Target, a single-stranded DNA-binding protein from Cyanophyceae: MTWATVTVCGYVAAKPTIRHFERGTVLCSFPVYVNRRKTEGDEVPPLKFQVEIWGNQAETAMNLLDKGARTTVTGRLDEDHYTDKEGQPATALKIRFAEVLDYGVKPAEEPAPASA

Starting binder, a nanobody (VHH): QVQLVESGGGVVQPGRSLRLSCAASGSLSSFNLIGWYRQAPGKQRELVASIVTDNGRKNYADSVKGRFTISRDNSKNTMYLQMNSLKPEDTAVYYCYALLLIRRSLGGYDAYKYWGQGTQVTVSS

The predicted pose of the binder on its target:
């Protein structure tokens, strides 16, 4: 069994979406753009990753992220193959089973209170 | 111990307004996100409106945009939901909600969710 992981720091390119499944599992999905280094005035398109977050963090990500938020995510690197609207083969980079390492907000420094 | 207490629910006619309040036992500014969820019978609990506390960014469900306004008053440690132009589809139990992020020592966050007990809003002709 082989696999790859990736960690990216980029910006959320569109408002996250969320899906709820019958067993209570939730999926949050959103695109992240990662700007690339320009070569002497050349425009280089950003890398685009479609991020997929399951479970407890999915709702957190939906609540805290929006278009333009800077975020750091890590997960399994994968790609999907599809046919674009012109009928041509295309691929999309995916970060599956992702975890958010930085929501772009200041976290609390103190331990959480015990839940009731 | 975090406690969130809602008030202001009731029965109103379509087209009318209500204002919900949420009082917190701790400072609302200590949470990373505060907001309102609602749950209608037989439906999933859904986010209605929220504020990200460190930058003030607000988010609204599409179904309430332009009609509902979330706000907070730090001097009263209270969050509000102003609900205008109410529709029968807005009938639900409304919950005050808070989210606290704690950084883990090796990276990432633990997220803690706090809920009020709910206040009923019923919109009927």
């Amino acid at each position: 069994m082989t696999w790859a992981t990736v960690t990216v720091c980029g910006y959320v390119a569109a408002k996250p979406t969320i899906r709820h499944f019958e067993r209570g599992t939730v999926l949050c999905s959103f695109p992240v753009y990662v700007n690339r280094r320009k070569t002497e005035g050349d425009e280089v398109p950003p890398l685009k990753f479609q991020v997929e977050i399951w479970g407890n963090q999915a709702e957190t990500a939906m609540n805290l992220l929006d278009k333009g938020a800077r975020t750091t995510v890590t997960g399994r690197l994968d790609e999907d193959h599809y046919t674009d609207k012109e009928g041509q083969p295309a691929t999309a980079l995916k970060i599956r089973f992702a975890e958010v390492l930085d929501y772009g907000v200041k976290p609390a420094e103190e331990p959480a209170p015990a839940s009731a | 111990q975090v406690q969130l207490v809602e008030s202001g629910g009731g029965v109103v006619q379509p087209g009318r307004s209500l204002r919900l309040s949420c009082a917190a036992s701790g400072s609302l500014s200590s949470f990373n996100l505060i907001g309102w969820y609602r749950q209608a019978p037989g439906k999933q609990r859904e986010l209605v409106a929220s504020i990200v506390t460190d930058n003030g960014r607000k988010n609204y469900a599409d179904s309430v945009k332009g009609r509902f306004t979330i706000s907070r008053d730090n001097s009263k440690n209270t969050m509000y939901l102003q609900m205008n132009s109410l529709k029968p589809e807005d009938t639900a139990v409304y919950y005050c909600y808070a989210l606290l992020l704690i950084r883990r020592s090796l990276g990432g966050y633990d997220a803690y969710k706090y809920w009020g007990q709910g206040t009923q809003v019923t919109v009927s002709s």

The site comprised a helical stretch of the target (N56 to L64), nearby strand residues including E99 to L101, and the alanine- and proline-rich C-terminal tail. In the starting model, CDR1 and CDR2 touched both the helix and the tail, while CDR3 ran along the strand and tail and also reached the helix. Every structure and binding outcome described here was computed rather than measured.

Residues are numbered sequentially along each chain, not by an antibody scheme, and belong to the binder unless marked as the target's. Each trial was compared with the parent, the best design up to that point.

In trial 1, binding with N32D and V52P was predicted to worsen. N32, in CDR1, had hydrogen-bonded to the backbone of target K106, and V52, in CDR2, had only grazed target N63 and L64. The variant could not be placed reliably on the target. Aspartate lacks the amide hydrogen-bond donor of asparagine and proline constrains the backbone, so either could have been responsible.

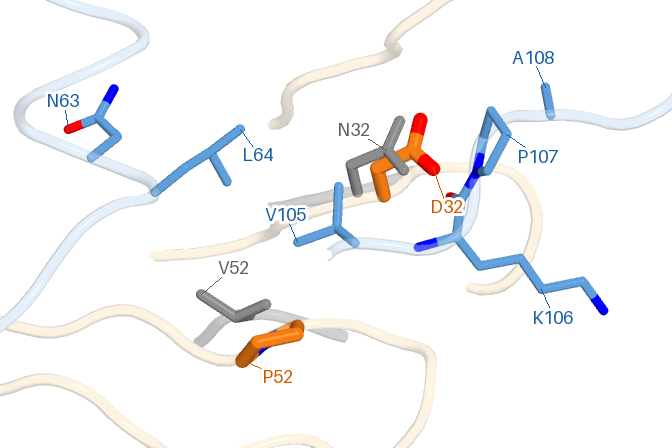
N32D and V52P near target N63, L64 and K106, with old side chains in gray, new ones in orange and target residues in blue. Here and below, any dashes link polar atoms that lie close in one sampled model; a bond that most other predictions lack is treated as absent in the text.

In trial 2, Y109W was predicted to be about neutral for binding, and the parent was kept. Y109, in CDR3, had rested against target L101, D102, Y103 and P107. The variant's pose was uncertain, so the contacts of the tryptophan could not be read, but a larger ring offered no evident advantage.

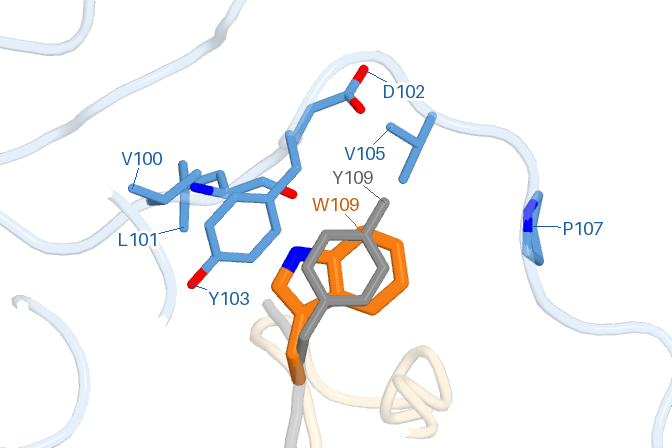
Y109W beside target L101, D102, Y103 and P107.

In trial 3, the expected effect of I102V, Y112Q and K113H on affinity was detrimental. Within CDR3, I102 and Y112 had both leaned on target A112, and K113 had formed a salt bridge with target E59. No dependable pose emerged. Histidine, being shorter and mostly uncharged, would replace that lysine poorly, and glutamine offers less nonpolar surface than tyrosine, but the three effects were not separated.

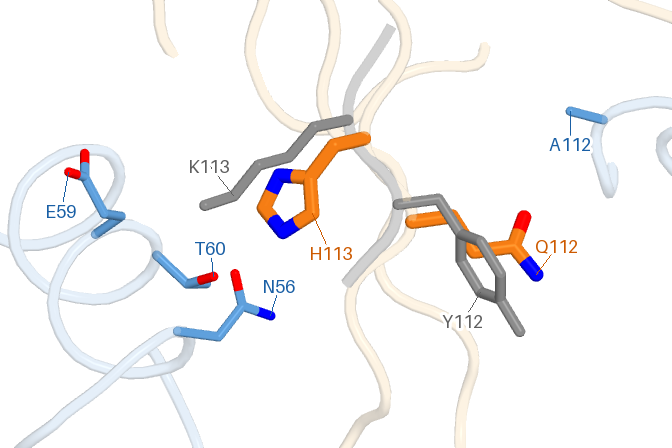
Y112Q and K113H with target N56, E59, T60 and A112.

Trial 4 introduced N32F, S50N and D54W, and predicted binding went down. N32 and the CDR2 residue D54 had each hydrogen-bonded to the backbone of target K106, while S50, also in CDR2, had no consistent contact. The model did not settle on a binding mode. Two large aromatic groups may have been ill suited to a spot where small polar side chains had met exposed backbone.

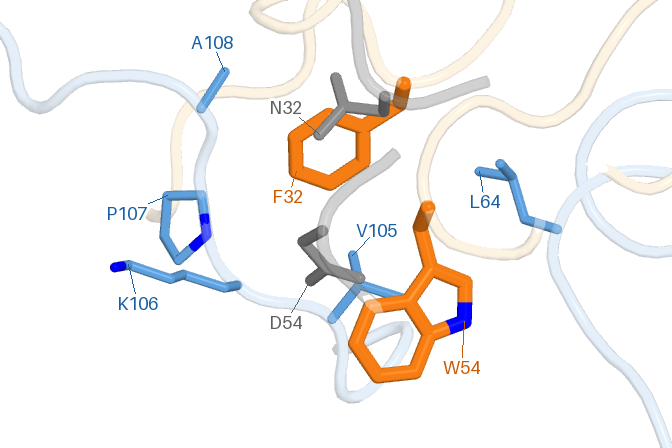
N32F and D54W near target V105, K106 and P107.

The trial 5 variant, carrying S50G, L101F and Y109H, showed a computed loss in affinity. L101, in CDR3, had lain against target L64 and Y103 and shared a main-chain hydrogen bond with target A108, and Y109 also touched target Y103. The resulting complex was too uncertain to interpret. Reshaping two residues on one largely nonpolar patch may have spoiled the fit, although a contribution from S50G could not be excluded.

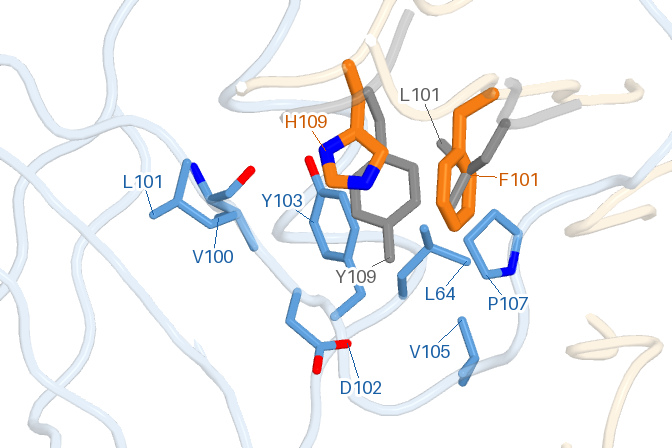
L101F and Y109H around target L64, L101, Y103 and P107.

In trial 6, binding with S105P and A111D was predicted to improve. CDR3 position 105 made no lasting contact as either serine or proline. A111 had only brushed target T60, whereas D111 packed against it and hydrogen-bonded to it, as suits a carboxylate beside a hydroxyl group. Elsewhere, framework R45 gained a salt bridge with target E59, L99 reached target T60, and K113 bonded to the backbone of target N56. These changes suggested closer seating on the helix, though the proline might also have helped by stiffening the loop. Both mutations were carried into the new parent.

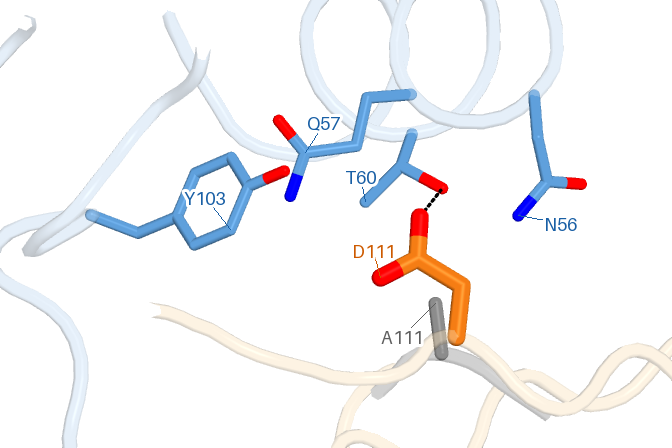
A111D with target N56, Q57, T60 and Y103.

In trial 7, R103N with D111N was predicted to be unfavorable for binding. R103, in CDR3, had no stable contact in this parent, and its replacement touched target P107. N111 kept the hydrogen bond to target T60 but lost the packing, and the bridge between R45 and target E59 disappeared. The amide may have held the helix less well than the carboxylate, but the loss of the arginine could also have mattered.

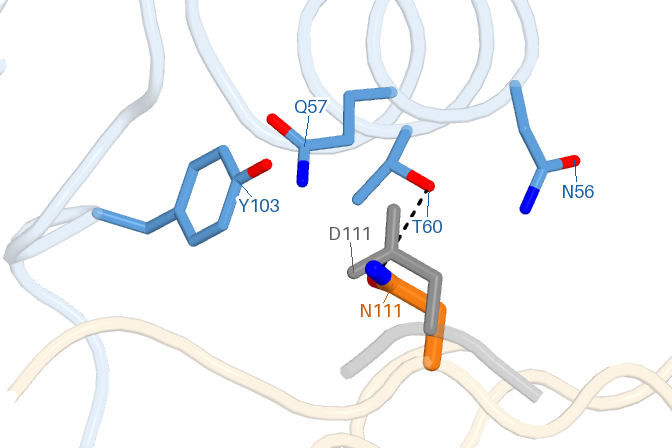
D111N with target N56, Q57, T60 and Y103.

In trial 8, the modelled effect of G108W on affinity was detrimental. G108, in CDR3, had lightly touched target E99, V100 and L101. Tryptophan added packing on target L101, but the salt bridge from R104 to target E99 was lost. The bulky ring probably shifted the loop or disfavored a backbone shape that glycine allowed, at a cost greater than the new contact repaid.

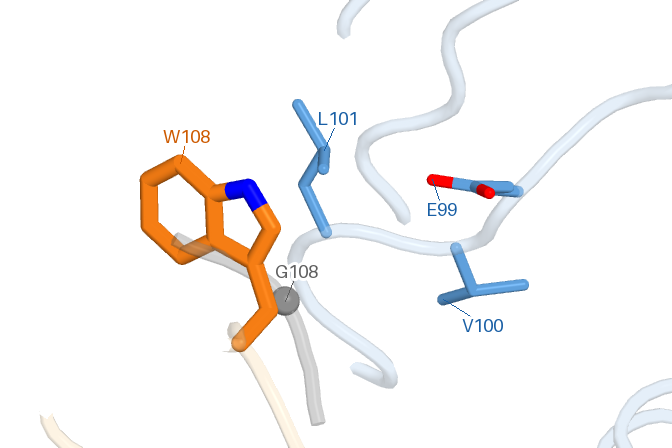
G108W beside target E99, V100 and L101.

Trial 9 combined L99F and L101Y, and predicted binding fell sharply. In the parent, these CDR3 leucines had contacted target T60 and L64 (from L99) and target Y103 (from L101). No credible pose was obtained for the variant. Rigid aromatic rings may not have fitted the space the leucines occupied between the helix and the tail.

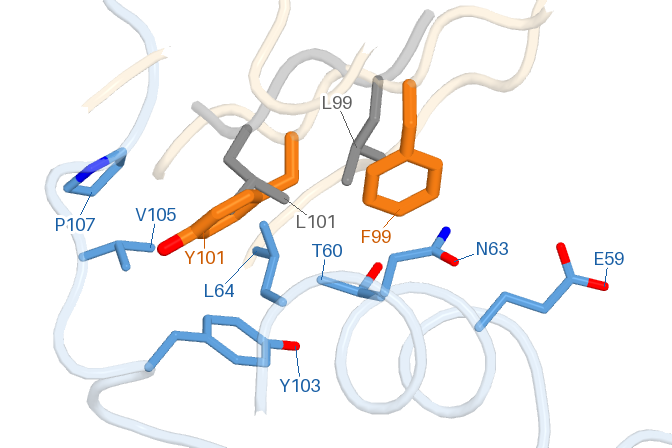
L99F and L101Y facing target T60, L64 and Y103.

The trial 10 variant, with D54Y, L101N and K113M, showed a large predicted loss in affinity. D54 had packed against target V105 and K106 and bonded to the backbone of the latter, L101 had met target Y103, and K113 had engaged target N56 and E59. The variant's placement was unresolved. Methionine cannot supply the charge or hydrogen bonds of lysine, and asparagine is a poor partner for a nonpolar surface, so there were several plausible causes.

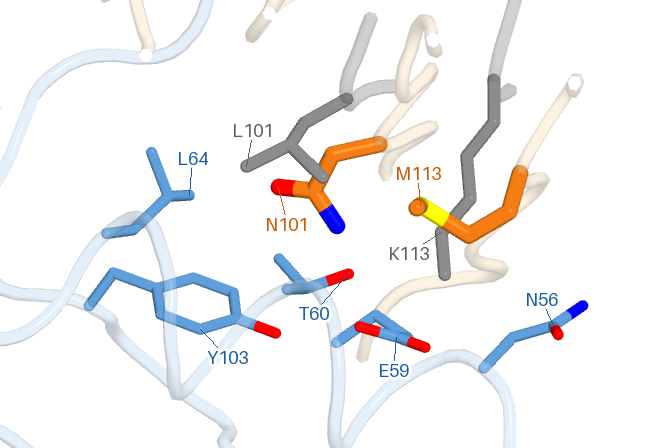
L101N and K113M with target N56, E59, L64 and Y103.

In trial 11, binding with N32D, L33G and G108E was predicted to worsen greatly. N32 had bonded to the backbone of target K106 and touched target P107 and A108, while L33, in CDR1, had covered target N63 and L64. The variant adopted no reliable pose. Glycine removed that nonpolar cover, and glutamate at 108 would have put a negative charge near target E99; either might have contributed, as might N32D.

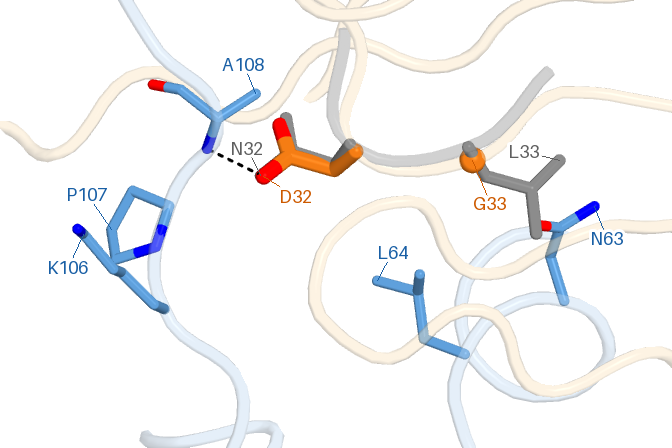
N32D and L33G near target N63, L64 and K106 to A108.

In trial 12, R103V with G108E was predicted to be strongly unfavorable for binding. Neither original residue had made firm contact, and the variant's pose was indeterminate, so lost contacts did not explain the result. The pair made CDR3 more negative near an acidic target residue, E99. As with tryptophan, any side chain at 108 may also have been hard to accommodate.

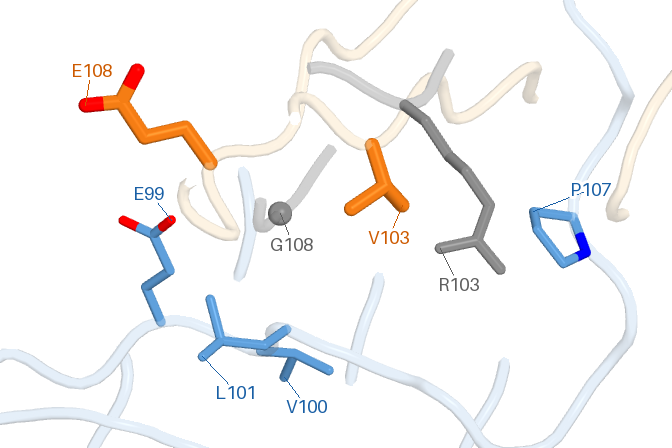
R103V and G108E, superimposed on the parent's pose, with target E99, V100, L101 and P107.

In trial 13, the expected effect of D54S, L99P and R103G on affinity was severely detrimental. D54 had held target V105 and K106, L99 had rested on target T60 and L64, and R103 had lacked a regular partner. No trustworthy complex was modelled. Proline at the base of CDR3 could have both reduced packing on the helix and distorted the loop, although it was not tested alone.

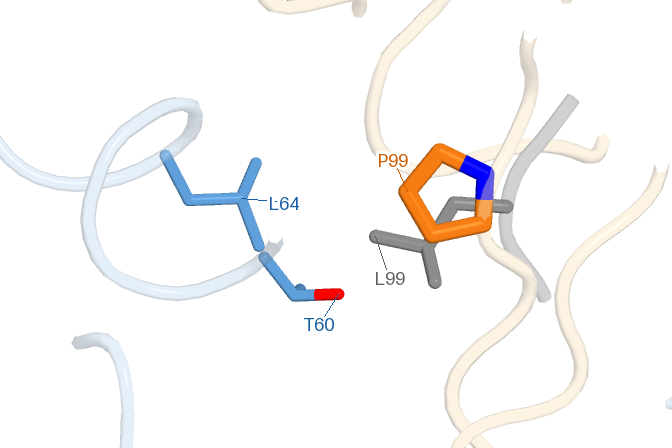
L99P opposite target T60 and L64.

Trial 14 made R57N and R104M, and computed binding dropped steeply. R57, in CDR2, had hydrogen-bonded to the backbone of target L64, and R104 had paired with target E99. The variant's orientation remained in doubt. Asparagine has much less reach than arginine and methionine cannot form a salt bridge, so two separate polar anchors were probably weakened together.

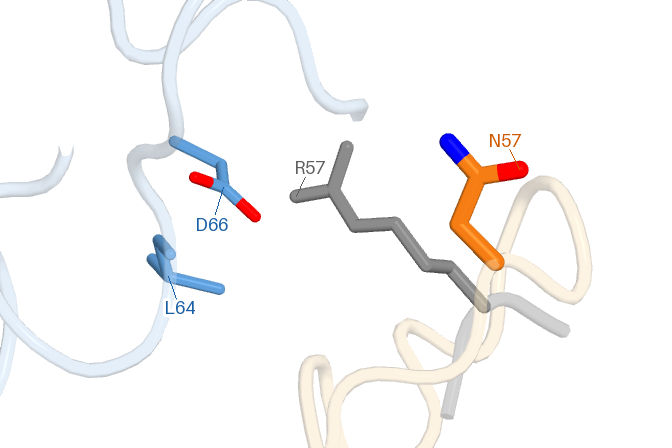
R57N near target L64 and D66.

The trial 15 variant, Y109I, showed a large predicted gain in affinity. Isoleucine contacted the same target residues as tyrosine had: L101, Y103 and P107. The new contacts lay elsewhere, with framework V2 packing on target P113 and forming main-chain hydrogen bonds with target A114 and A116. Since tryptophan had brought no benefit in an earlier parent, a compact aliphatic group may have fitted this patch better than a ring, letting the tail settle along the binder. That link was only an inference, but the predicted gain belonged to this single mutation, which joined the parent.

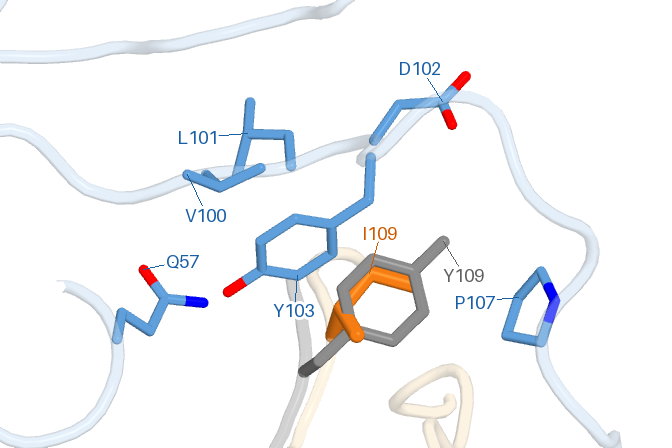
Y109I among target Q57, L101, Y103 and P107.

In trial 16, binding with K58L, I102V and L106G was predicted to improve. Position 58 in CDR2 and position 106 in CDR3 had no persistent contact before or after. I102 had touched target A108, E110 and A112, while the smaller valine touched only target A112. These contacts did not explain the gain, which may have come from a change in loop shape. All three mutations were carried forward, and the result suggested that I102V need not have caused the loss in trial 3.

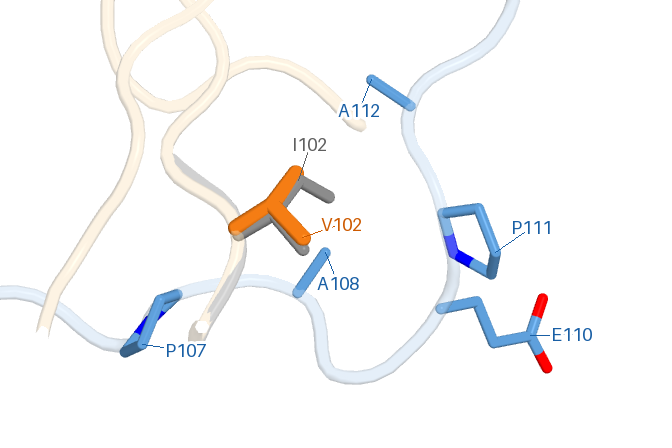
I102V alongside target A108, E110 and A112.

In trial 17, D54E with R103L was predicted to be highly unfavorable for binding, and the parent was retained. D54 had packed on target V105. R103, unlike in some earlier models, was well engaged in this parent: it packed against target P107 and E109, formed a salt bridge with the latter, and shared a main-chain hydrogen bond with target A108. The variant gave no convincing pose. Leucine could not have kept the charge pair, a likely cause, though the longer acid at 54 may also have fitted poorly.

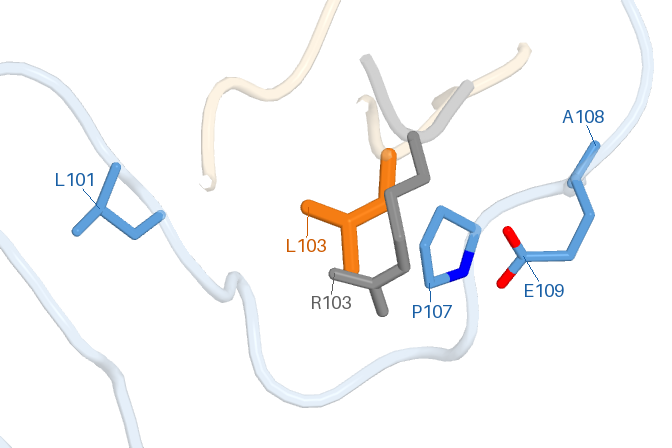
R103L, superimposed on the parent's pose, with target P107, A108 and E109.

The best design overall came from trial 16 and carried K58L, I102V, S105P, L106G, Y109I and A111D. It was predicted to bind far better than the starting nanobody, and its interface was modelled with confidence.

Final sequence: QVQLVESGGGVVQPGRSLRLSCAASGSLSSFNLIGWYRQAPGKQRELVASIVTDNGRLNYADSVKGRFTISRDNSKNTMYLQMNSLKPEDTAVYYCYALLLVRRPGGGIDDYKYWGQGTQVTVSS

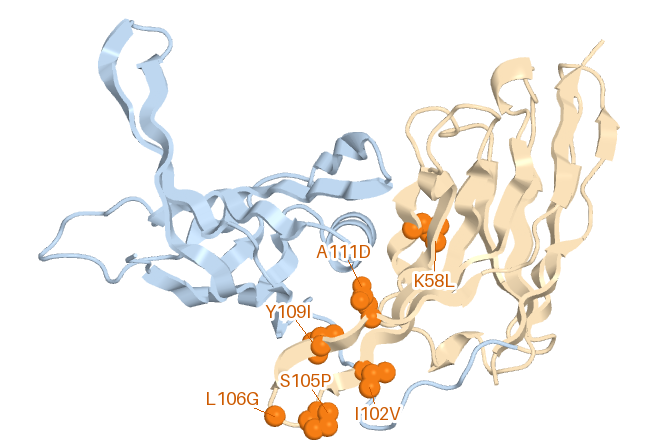
The final complex, with the target in pale blue, the binder in pale orange and side chains that differ from the start as orange spheres.

Overall, the predictions favored aliphatic side chains on this target's nonpolar patches. The clearest case was isoleucine at 109, against target L101, Y103 and P107. Leucines at 33, 99 and 101 surrounded target L64, and V102 and Y112 met target A112. The tail was also held through its backbone, by N32, L101, R103, Y114 and V2.

Around these contacts, the predictions favored matched polar groups: aspartate at 111 for target N56 and T60, lysine at 113 for target N56 and E59, and arginines at 57, 103 and 104 for target D66, E109 and E99, respectively. They also favored keeping glycine at 108 and small polar residues at 32 and 54. They disfavored bulk or negative charge at 108, aromatic or polar replacements for the interface leucines, and removal of the positive charges facing the target's acids. Only the substitutions Y109W, Y109I and G108W were tested alone, so the preferences at other positions were inferred from combined mutations and modelled contacts.